Target, small ribosomal subunit protein uS11 from Anaplasma phagocytophilum: MAVVKKKRNVVVGRVHICATYNNVIVTIADQQGHVLVTTSAGACNFKGSKKSTPYAAQETVARAVKAVIERNGMKTVSVCISGPGAGREAAIRAVQACNLNVTSIKDVTKLPHNGCKLPKRRRV

Starting nanobody (VHH): QVQLQESGGGLVQAGGSLRLSCAASGRTSILDAMGWFRQAPGKEREFVAAILLYRDLSYDADSVKGRFAISRDNAKNTVYLQMNSLKPEDTAVYYCAARRDDTIWLNPEEYDYWGQGTQVTVSS

In silico complex, binder last:
Amino acid sequence: MAVVKKKRNVVVGRVHICATYNNVIVTIADQQGHVLVTTSAGACNFKGSKKSTPYAAQETVARAVKAVIERNGMKTVSVCISGPGAGREAAIRAVQACNLNVTSIKDVTKLPHNGCKLPKRRRV
Amino acid sequence: QVQLQESGGGLVQAGGSLRLSCAASGRTSILDAMGWFRQAPGKEREFVAAILLYRDLSYDADSVKGRFAISRDNAKNTVYLQMNSLKPEDTAVYYCAARRDDTIWLNPEEYDYWGQGTQVTVSS
Repeated sequence: MAVVKKKRNVVVGRVHICATYNNVIVTIADQQGHVLVTTSAGACNFKGSKKSTPYAAQETVARAVKAVIERNGMKTVSVCISGPGAGREAAIRAVQACNLNVTSIKDVTKLPHNGCKLPKRRRV
Repeated sequence: QVQLQESGGGLVQAGGSLRLSCAASGRTSILDAMGWFRQAPGKEREFVAAILLYRDLSYDADSVKGRFAISRDNAKNTVYLQMNSLKPEDTAVYYCAARRDDTIWLNPEEYDYWGQGTQVTVSS
């Protein structure tokens, strides 16, 4: 965040994980969408192809979650995950392994359809 | 409009395995997620595992991670729960649940359709 002079108590938040072929990016926000922390495998000192590995995903998630637990007292999260990267499953597992209560998990990956069923709830 | 039927429950010794099945019938094309909850005597219904029917995402509770695996066979409108390394604390009535939305919720209140349940008893 651009201006952070004191920590807000944010008990319920949202975890967004983007696991691309090349990187893992974790963003944690409050329920209004205000970002509390964002980090990536690069910010965790992983380089090149190692940024998209399961281990990099685990470390990236753990760093972000530790920050919001310690700084904001976060207890409960919903999870959105996108992307097909190798770290996808490890990132989900890493959130579960933290001391957070997960309420929901949603896959928000935008994928080309190739004769598959159309999304049912894409619009309001 | 949608009916869910569980099968595969029973009595098994600790360390053993069971496979639960949940067959959906009726207007099954409206379902996007299916999963399992369980209820032990004197306890509230708790999330076990769920899977998206048309996306590559499943999620299992921390208490069963590494021991239980959810899978699906869309041609049969059926989801399965493979339960390995069973413990006496896994003893419960297991309920199949389904949603019209592609979000995995851990809260049972978010599920639209329920089966009648199948008893799993794990003896020591």

The site centers on a target strand running through S104, I105, K106 and D107, together with helical residues R88, I92, R93 and Q96. The binder's CDR3 makes backbone hydrogen bonds along the strand, CDR2 reaches both strand and helix, and framework residues meet the helix. Numbering is sequential along each chain, not an antibody scheme. All structures and binding outcomes here are computed, not measured.

Each candidate is compared with the reference, the best design so far.

What does T103W do in CDR3, where the threonine only grazes target S104, I105 and K106?

Result: It is predicted to impair binding greatly, with no reliable binding pose. The bulky ring may be hard to accommodate in this design.

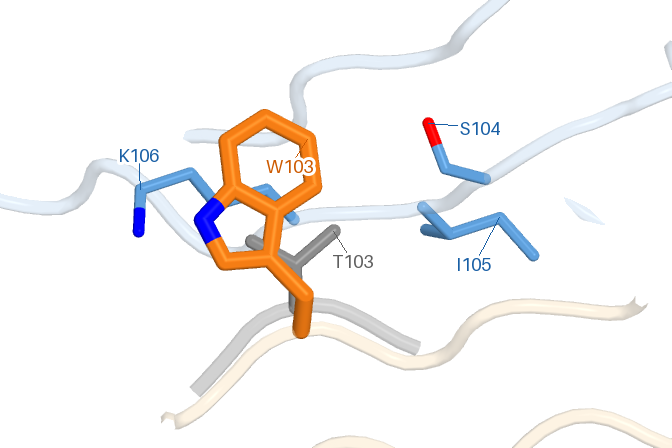
T103W beside target S104, I105 and K106, with the old side chain gray, the new one orange and target residues blue. Dashes in these pictures mark polar contacts in a single prediction; the text goes by what most predictions agree on, which may be fewer bonds.

CDR2's R55 lies against target D107, forms a salt bridge with it and hydrogen-bonds to the target T109 backbone. How does R55N fare?

Result: It is a poorer predicted binder. Asparagine hydrogen-bonds to target D107, but the pose shifts and neighboring CDR2 contacts rearrange. Arginine's reach and charge probably anchor the loop.

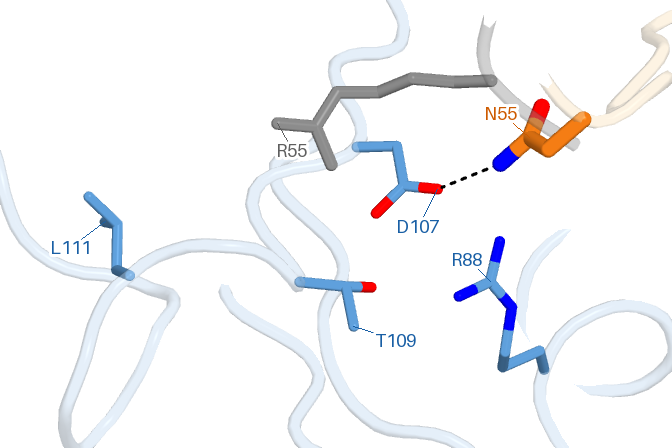
R55N with target R88, D107, T109 and L111.

CDR2's Y59 rests against target I92, Q96 and I105, while CDR3's I104 shares a backbone hydrogen bond with target I105. What follows from Y59F+I104S?

Result: The candidate comes out far behind in the prediction and cannot be placed reliably. Losing the tyrosine hydroxyl, isoleucine's nonpolar bulk or both could be responsible.

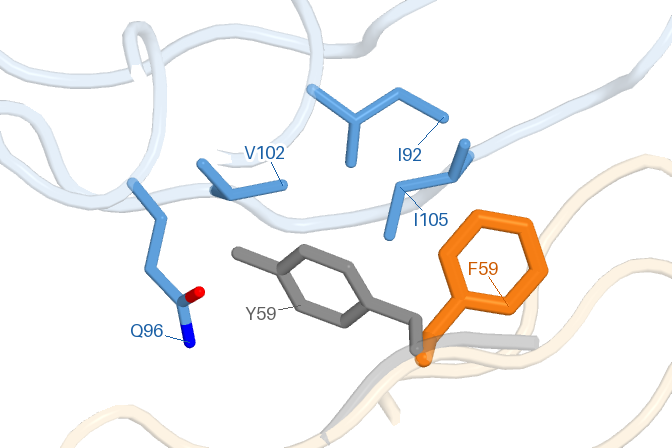
Y59F overlaid on the reference pose, with target I92, Q96, V102 and I105.

CDR2's L52 brushes target D107, and CDR3's D101 brushes target K106. What is the effect of L52K+D101R?

Result: The pair is predicted to destabilize the complex severely, leaving the pose uncertain. Added positive charge near target K106 may be unfavorable.

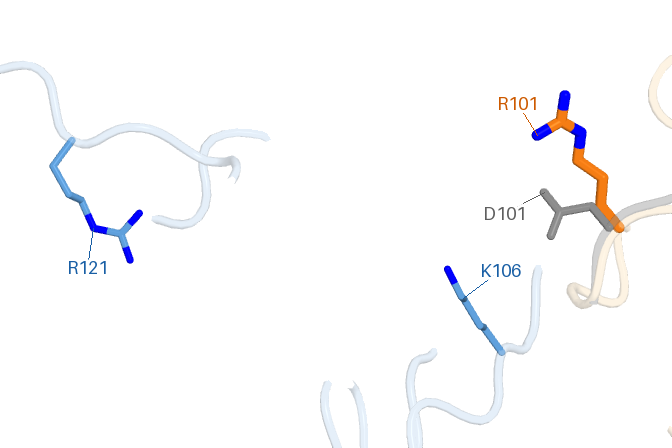
D101R with target K106 and R121.

CDR3's W105 leans on target T103 and S104. How does W105N compare?

Result: It is predicted to improve binding and becomes the reference. Asparagine only skims those residues, while binder T103 now sits against target K106. Removing the large ring may let the loop settle along the strand.

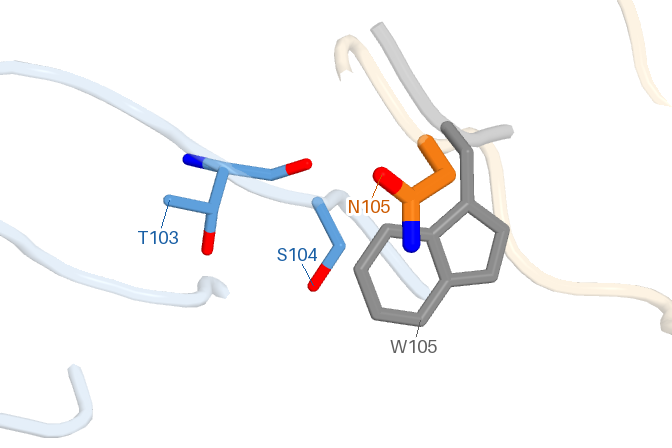
W105N beside target T103 and S104.

CDR1's S29 has no persistent target contact, whereas CDR2's L57 meets target I105 and K106. What happens with S29Y+L57D?

Result: This is a much poorer predicted binder, without a dependable pose. Placing a carboxylate beside nonpolar target I105 is plausibly costly, though S29Y may contribute.

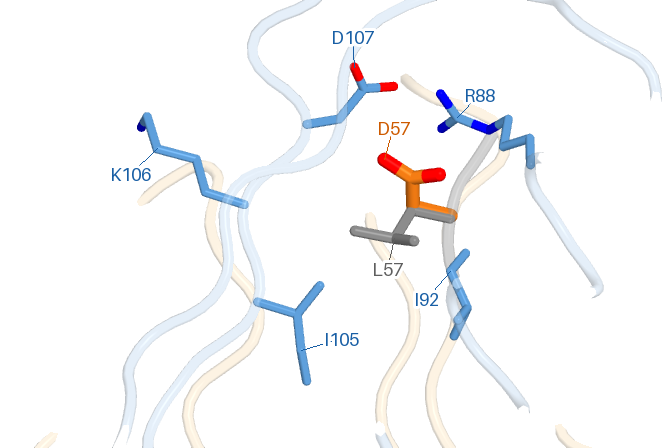
L57D overlaid on the reference pose, with target R88, I92, I105, K106 and D107.

In CDR3, I104 and L106 lie against target I105 and T103 respectively, each also making a backbone hydrogen bond. What does I104L+L106S do?

Result: It is predicted to impair binding sharply, and no clear pose emerges. These side chains may support backbone pairing through their shape and packing.

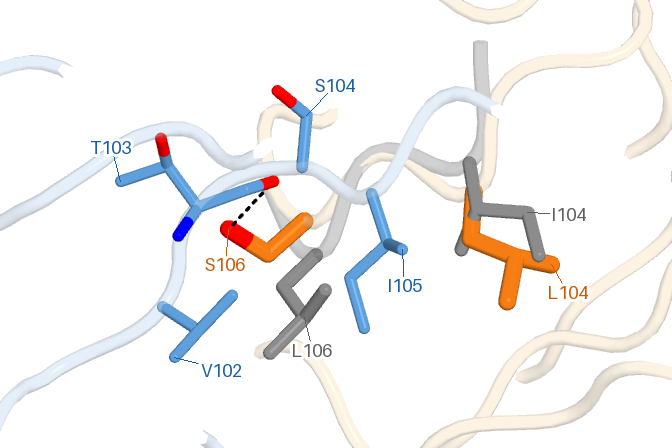
I104L+L106S with target V102, T103, S104 and I105.

CDR1's I30 makes no lasting contact in the reference, and binder Y59 meets target I92, Q96 and I105. Where does I30M+Y59M land?

Result: It comes out behind in the prediction. Binder M30 stays unengaged, while M59 keeps target Q96 and I105 but trades I92 for V102. A flexible chain may fill this space less well than a ring.

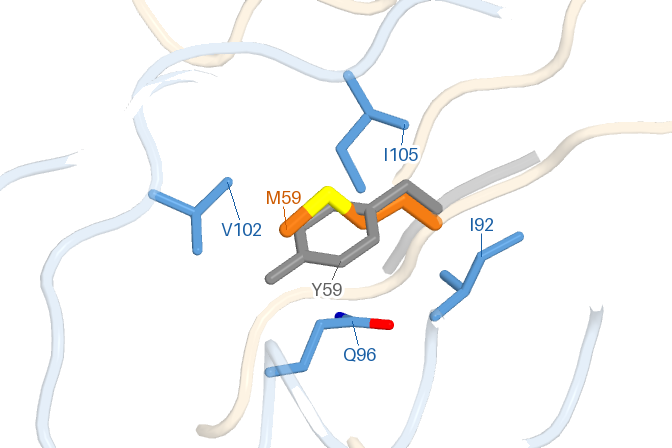
Y59M among target I92, Q96, V102 and I105.

CDR2's Y54 has no steady partner, while binder I104 holds target I105 through backbone pairing and packing. What comes of Y54L+I104E?

Result: The pair is predicted to destabilize the complex greatly, with no trustworthy pose. Glutamate may be poorly suited to lying against target I105.

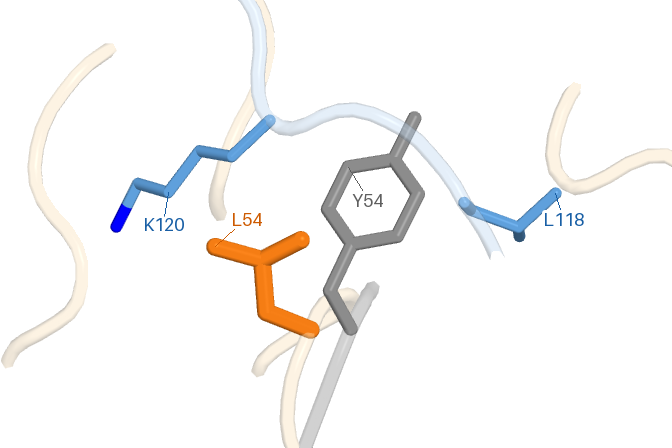
Y54L overlaid on the reference pose, with target L118 and K120.

How does L52R+I104Q fare, given binder L52's faint contact with target D107 and binder I104's hold on target I105?

Result: It falls far behind in the prediction, and its placement is unresolved. Crowding at binder position 52 or lost nonpolar packing at 104 could explain this.

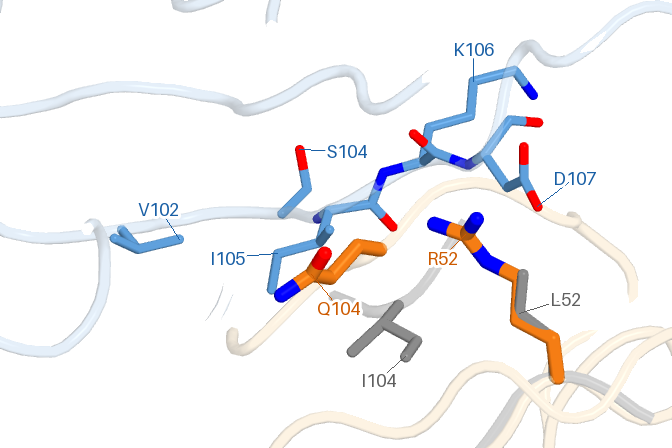
L52R+I104Q overlaid on the reference pose, with target V102 and S104 through D107.

With N105 in place, binder T103 rests against target K106. What does T103W do here?

Result: It is a far poorer predicted binder. Tryptophan engages only target K106, apparently adding bulk without finding new partners.

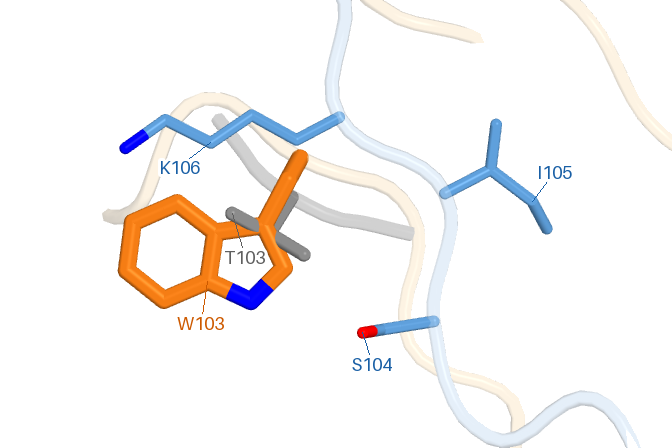
T103W with target S104, I105 and K106.

Neither CDR2's Y54 nor CDR3's E109 contacts the target consistently. What is the effect of Y54R+E109K?

Result: The pair is predicted to stabilize the complex, and both changes join the reference. Neither new residue has a steady partner, so contacts do not explain the gain.

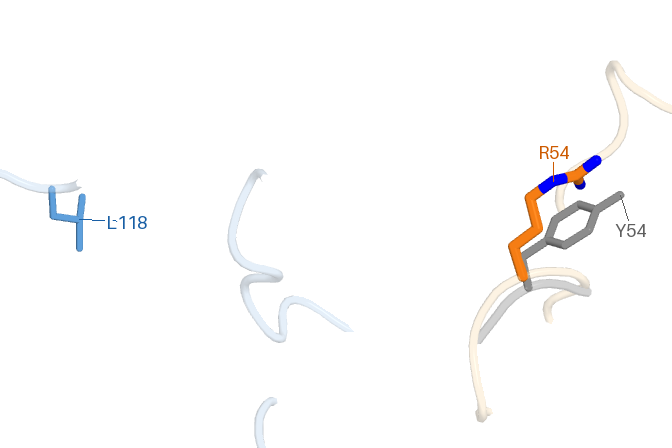
Y54R with target L118.

The reference now includes R54 and K109, and its T103 still meets target K106. How does T103W compare?

Result: It is predicted to impair binding severely. The ring touches target S104 and K106, while binder L57 loses contact with the latter. The tryptophan may fit awkwardly beside CDR2.

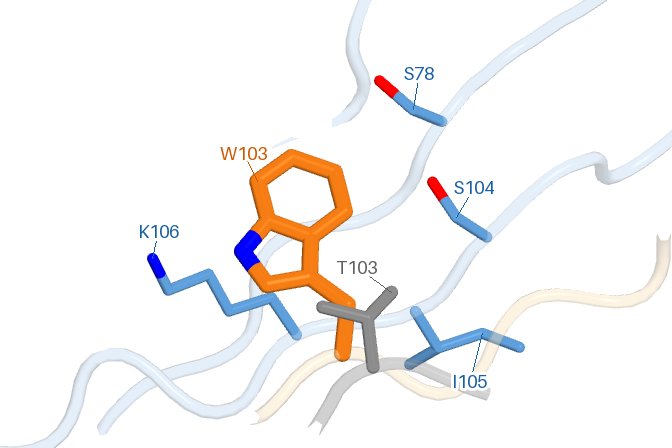
T103W with target S78, S104, I105 and K106.

CDR1's A33 lacks a regular target contact, and binder T103 touches target K106. What follows from A33V+T103W?

Result: It comes out behind in the prediction, though by less than T103W alone. Binder V33 has no steady contact, but W103 now spreads across target R14, S78, V79, C80, S104, I105 and K106. Target K106 gains a salt bridge with binder D102 and loses binder L57. Valine may indirectly reposition the ring.

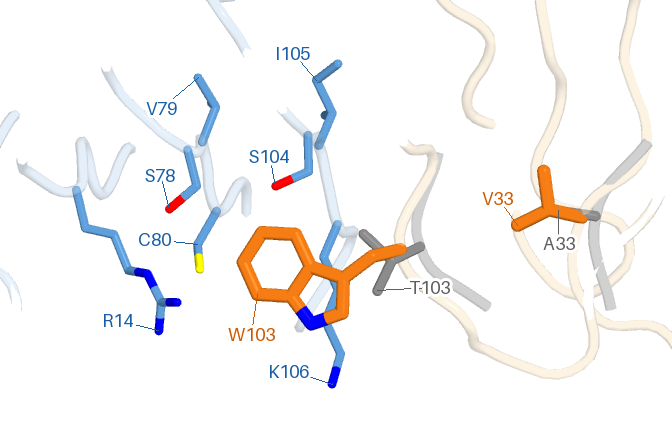
A33V+T103W with target R14, S78 through C80 and S104 through K106.

Binder L52 grazes target D107, while binder T103 lies against target K106. Where does L52S+T103W land?

Result: It is a better predicted binder and becomes the reference. Binder S52 has no lasting target contact, and W103 covers the same patch as in the previous candidate, so the ring's contacts alone do not explain the gain. Since T103W by itself falls far behind the same reference, L52S makes the difference, perhaps by freeing room for the loop to carry tryptophan without strain. L52S alone is untested.

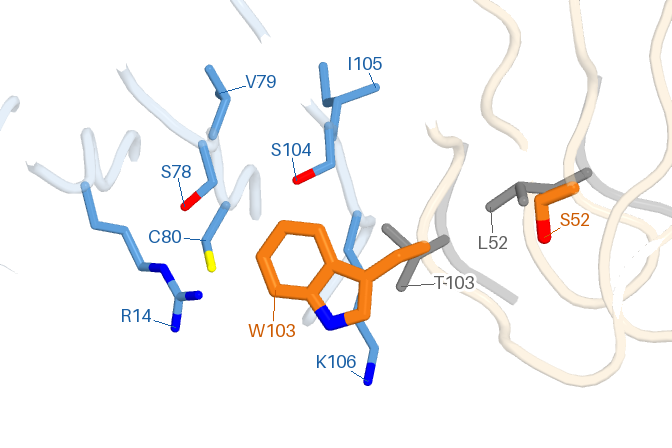
L52S+T103W with target R14, S78 through C80 and S104 through K106.

Binder I104 both pairs with and nestles against target I105. What does I104V do?

Result: It is predicted to destabilize the complex. Valine keeps the backbone bond but loses the packing, although binder D102 and N105 gain contacts with target K106 and S104 respectively. Isoleucine's extra carbon probably supplies useful reach.

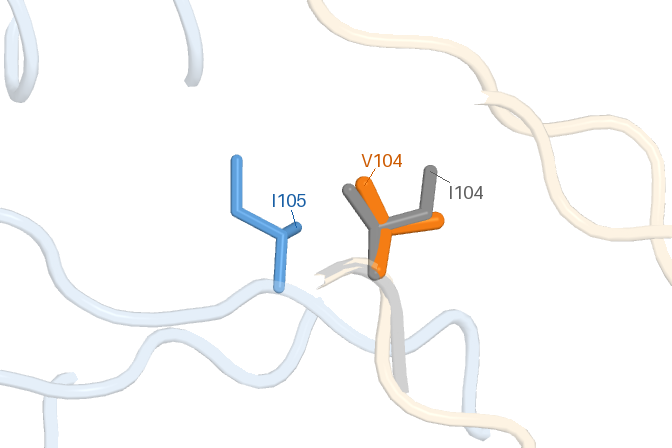
I104V beside target I105.

Binder N105 skims target T103 and S104, and binder L106 holds target T103 by packing and a backbone bond. What happens with N105Y+L106S?

Result: The candidate is a much poorer predicted binder. Its Y105 meets target S104 and its Y59 gains contacts, but S106 retains only the backbone bond and W103 loses target V79. Lost leucine packing or renewed bulk at 105 may unsettle CDR3.

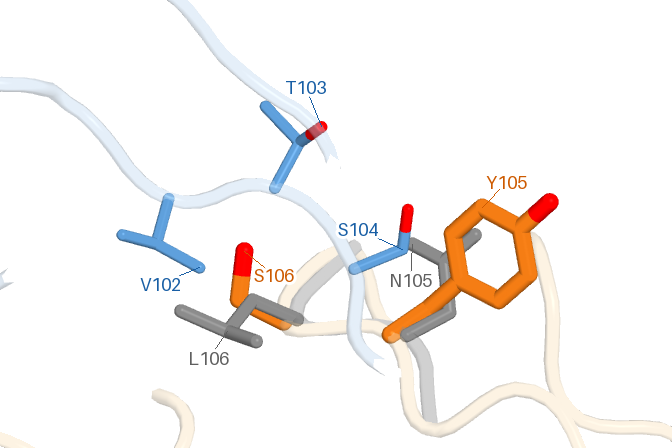
N105Y+L106S with target V102, T103 and S104.

Binder Y59 sits against target I92, Q96 and I105, while CDR3's D102 lightly contacts target I105, K106 and D107. How does Y59R+D102G fare?

Result: It comes out far behind in the prediction, with no convincing pose. Arginine may suit the largely nonpolar patch poorly, and glycine may loosen CDR3.

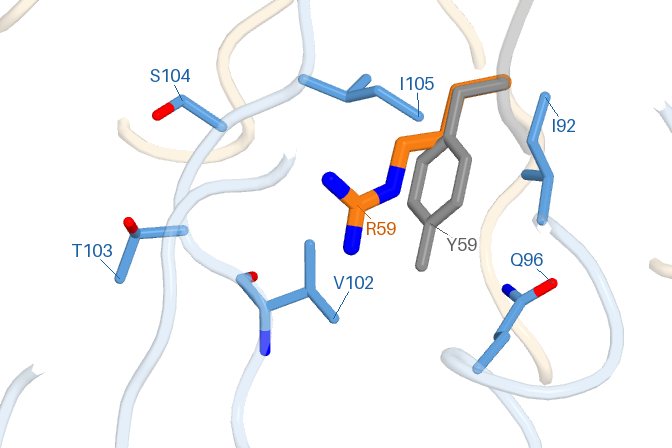
Y59R overlaid on the reference pose, with target I92, Q96 and V102 through I105.

The best design carries L52S+Y54R+T103W+W105N+E109K, has a confidently modelled interface and comes out far ahead of the start in the prediction: QVQLQESGGGLVQAGGSLRLSCAASGRTSILDAMGWFRQAPGKEREFVAAISLRRDLSYDADSVKGRFAISRDNAKNTVYLQMNSLKPEDTAVYYCAARRDDWINLNPKEYDYWGQGTQVTVSS

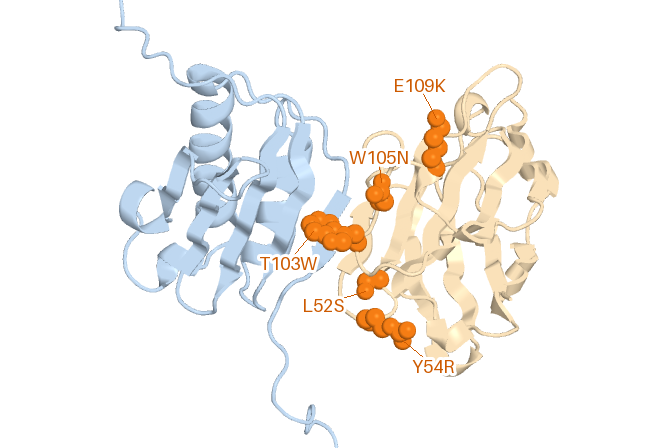
The final complex, with the target pale blue, the binder pale orange and side chains that differ from the start as orange spheres.

Against this target, the predictions favor a CDR3 that pairs with the backbone of target T103 and I105, supported by nonpolar side chains at binder 104 and 106. Isoleucine is preferred to valine at 104. In CDR2, they favor arginine at 55 for target D107, leucine at 57 against the strand and tyrosine at 59 between strand and helix. Binder D56, D60, D62 and K65 add helix contacts but are untested.

Tryptophan at binder 103 extends the interface to target R14 and S78 through C80, yet is favored only alongside the small serine at 52. Asparagine is preferred to tryptophan at binder 105, and Y54R+E109K helps without evident contacts. The predictions argue against shortening binder R55 and, on the evidence of paired changes only, against long positive side chains at 52 or polar replacements at 57, 104 and 106.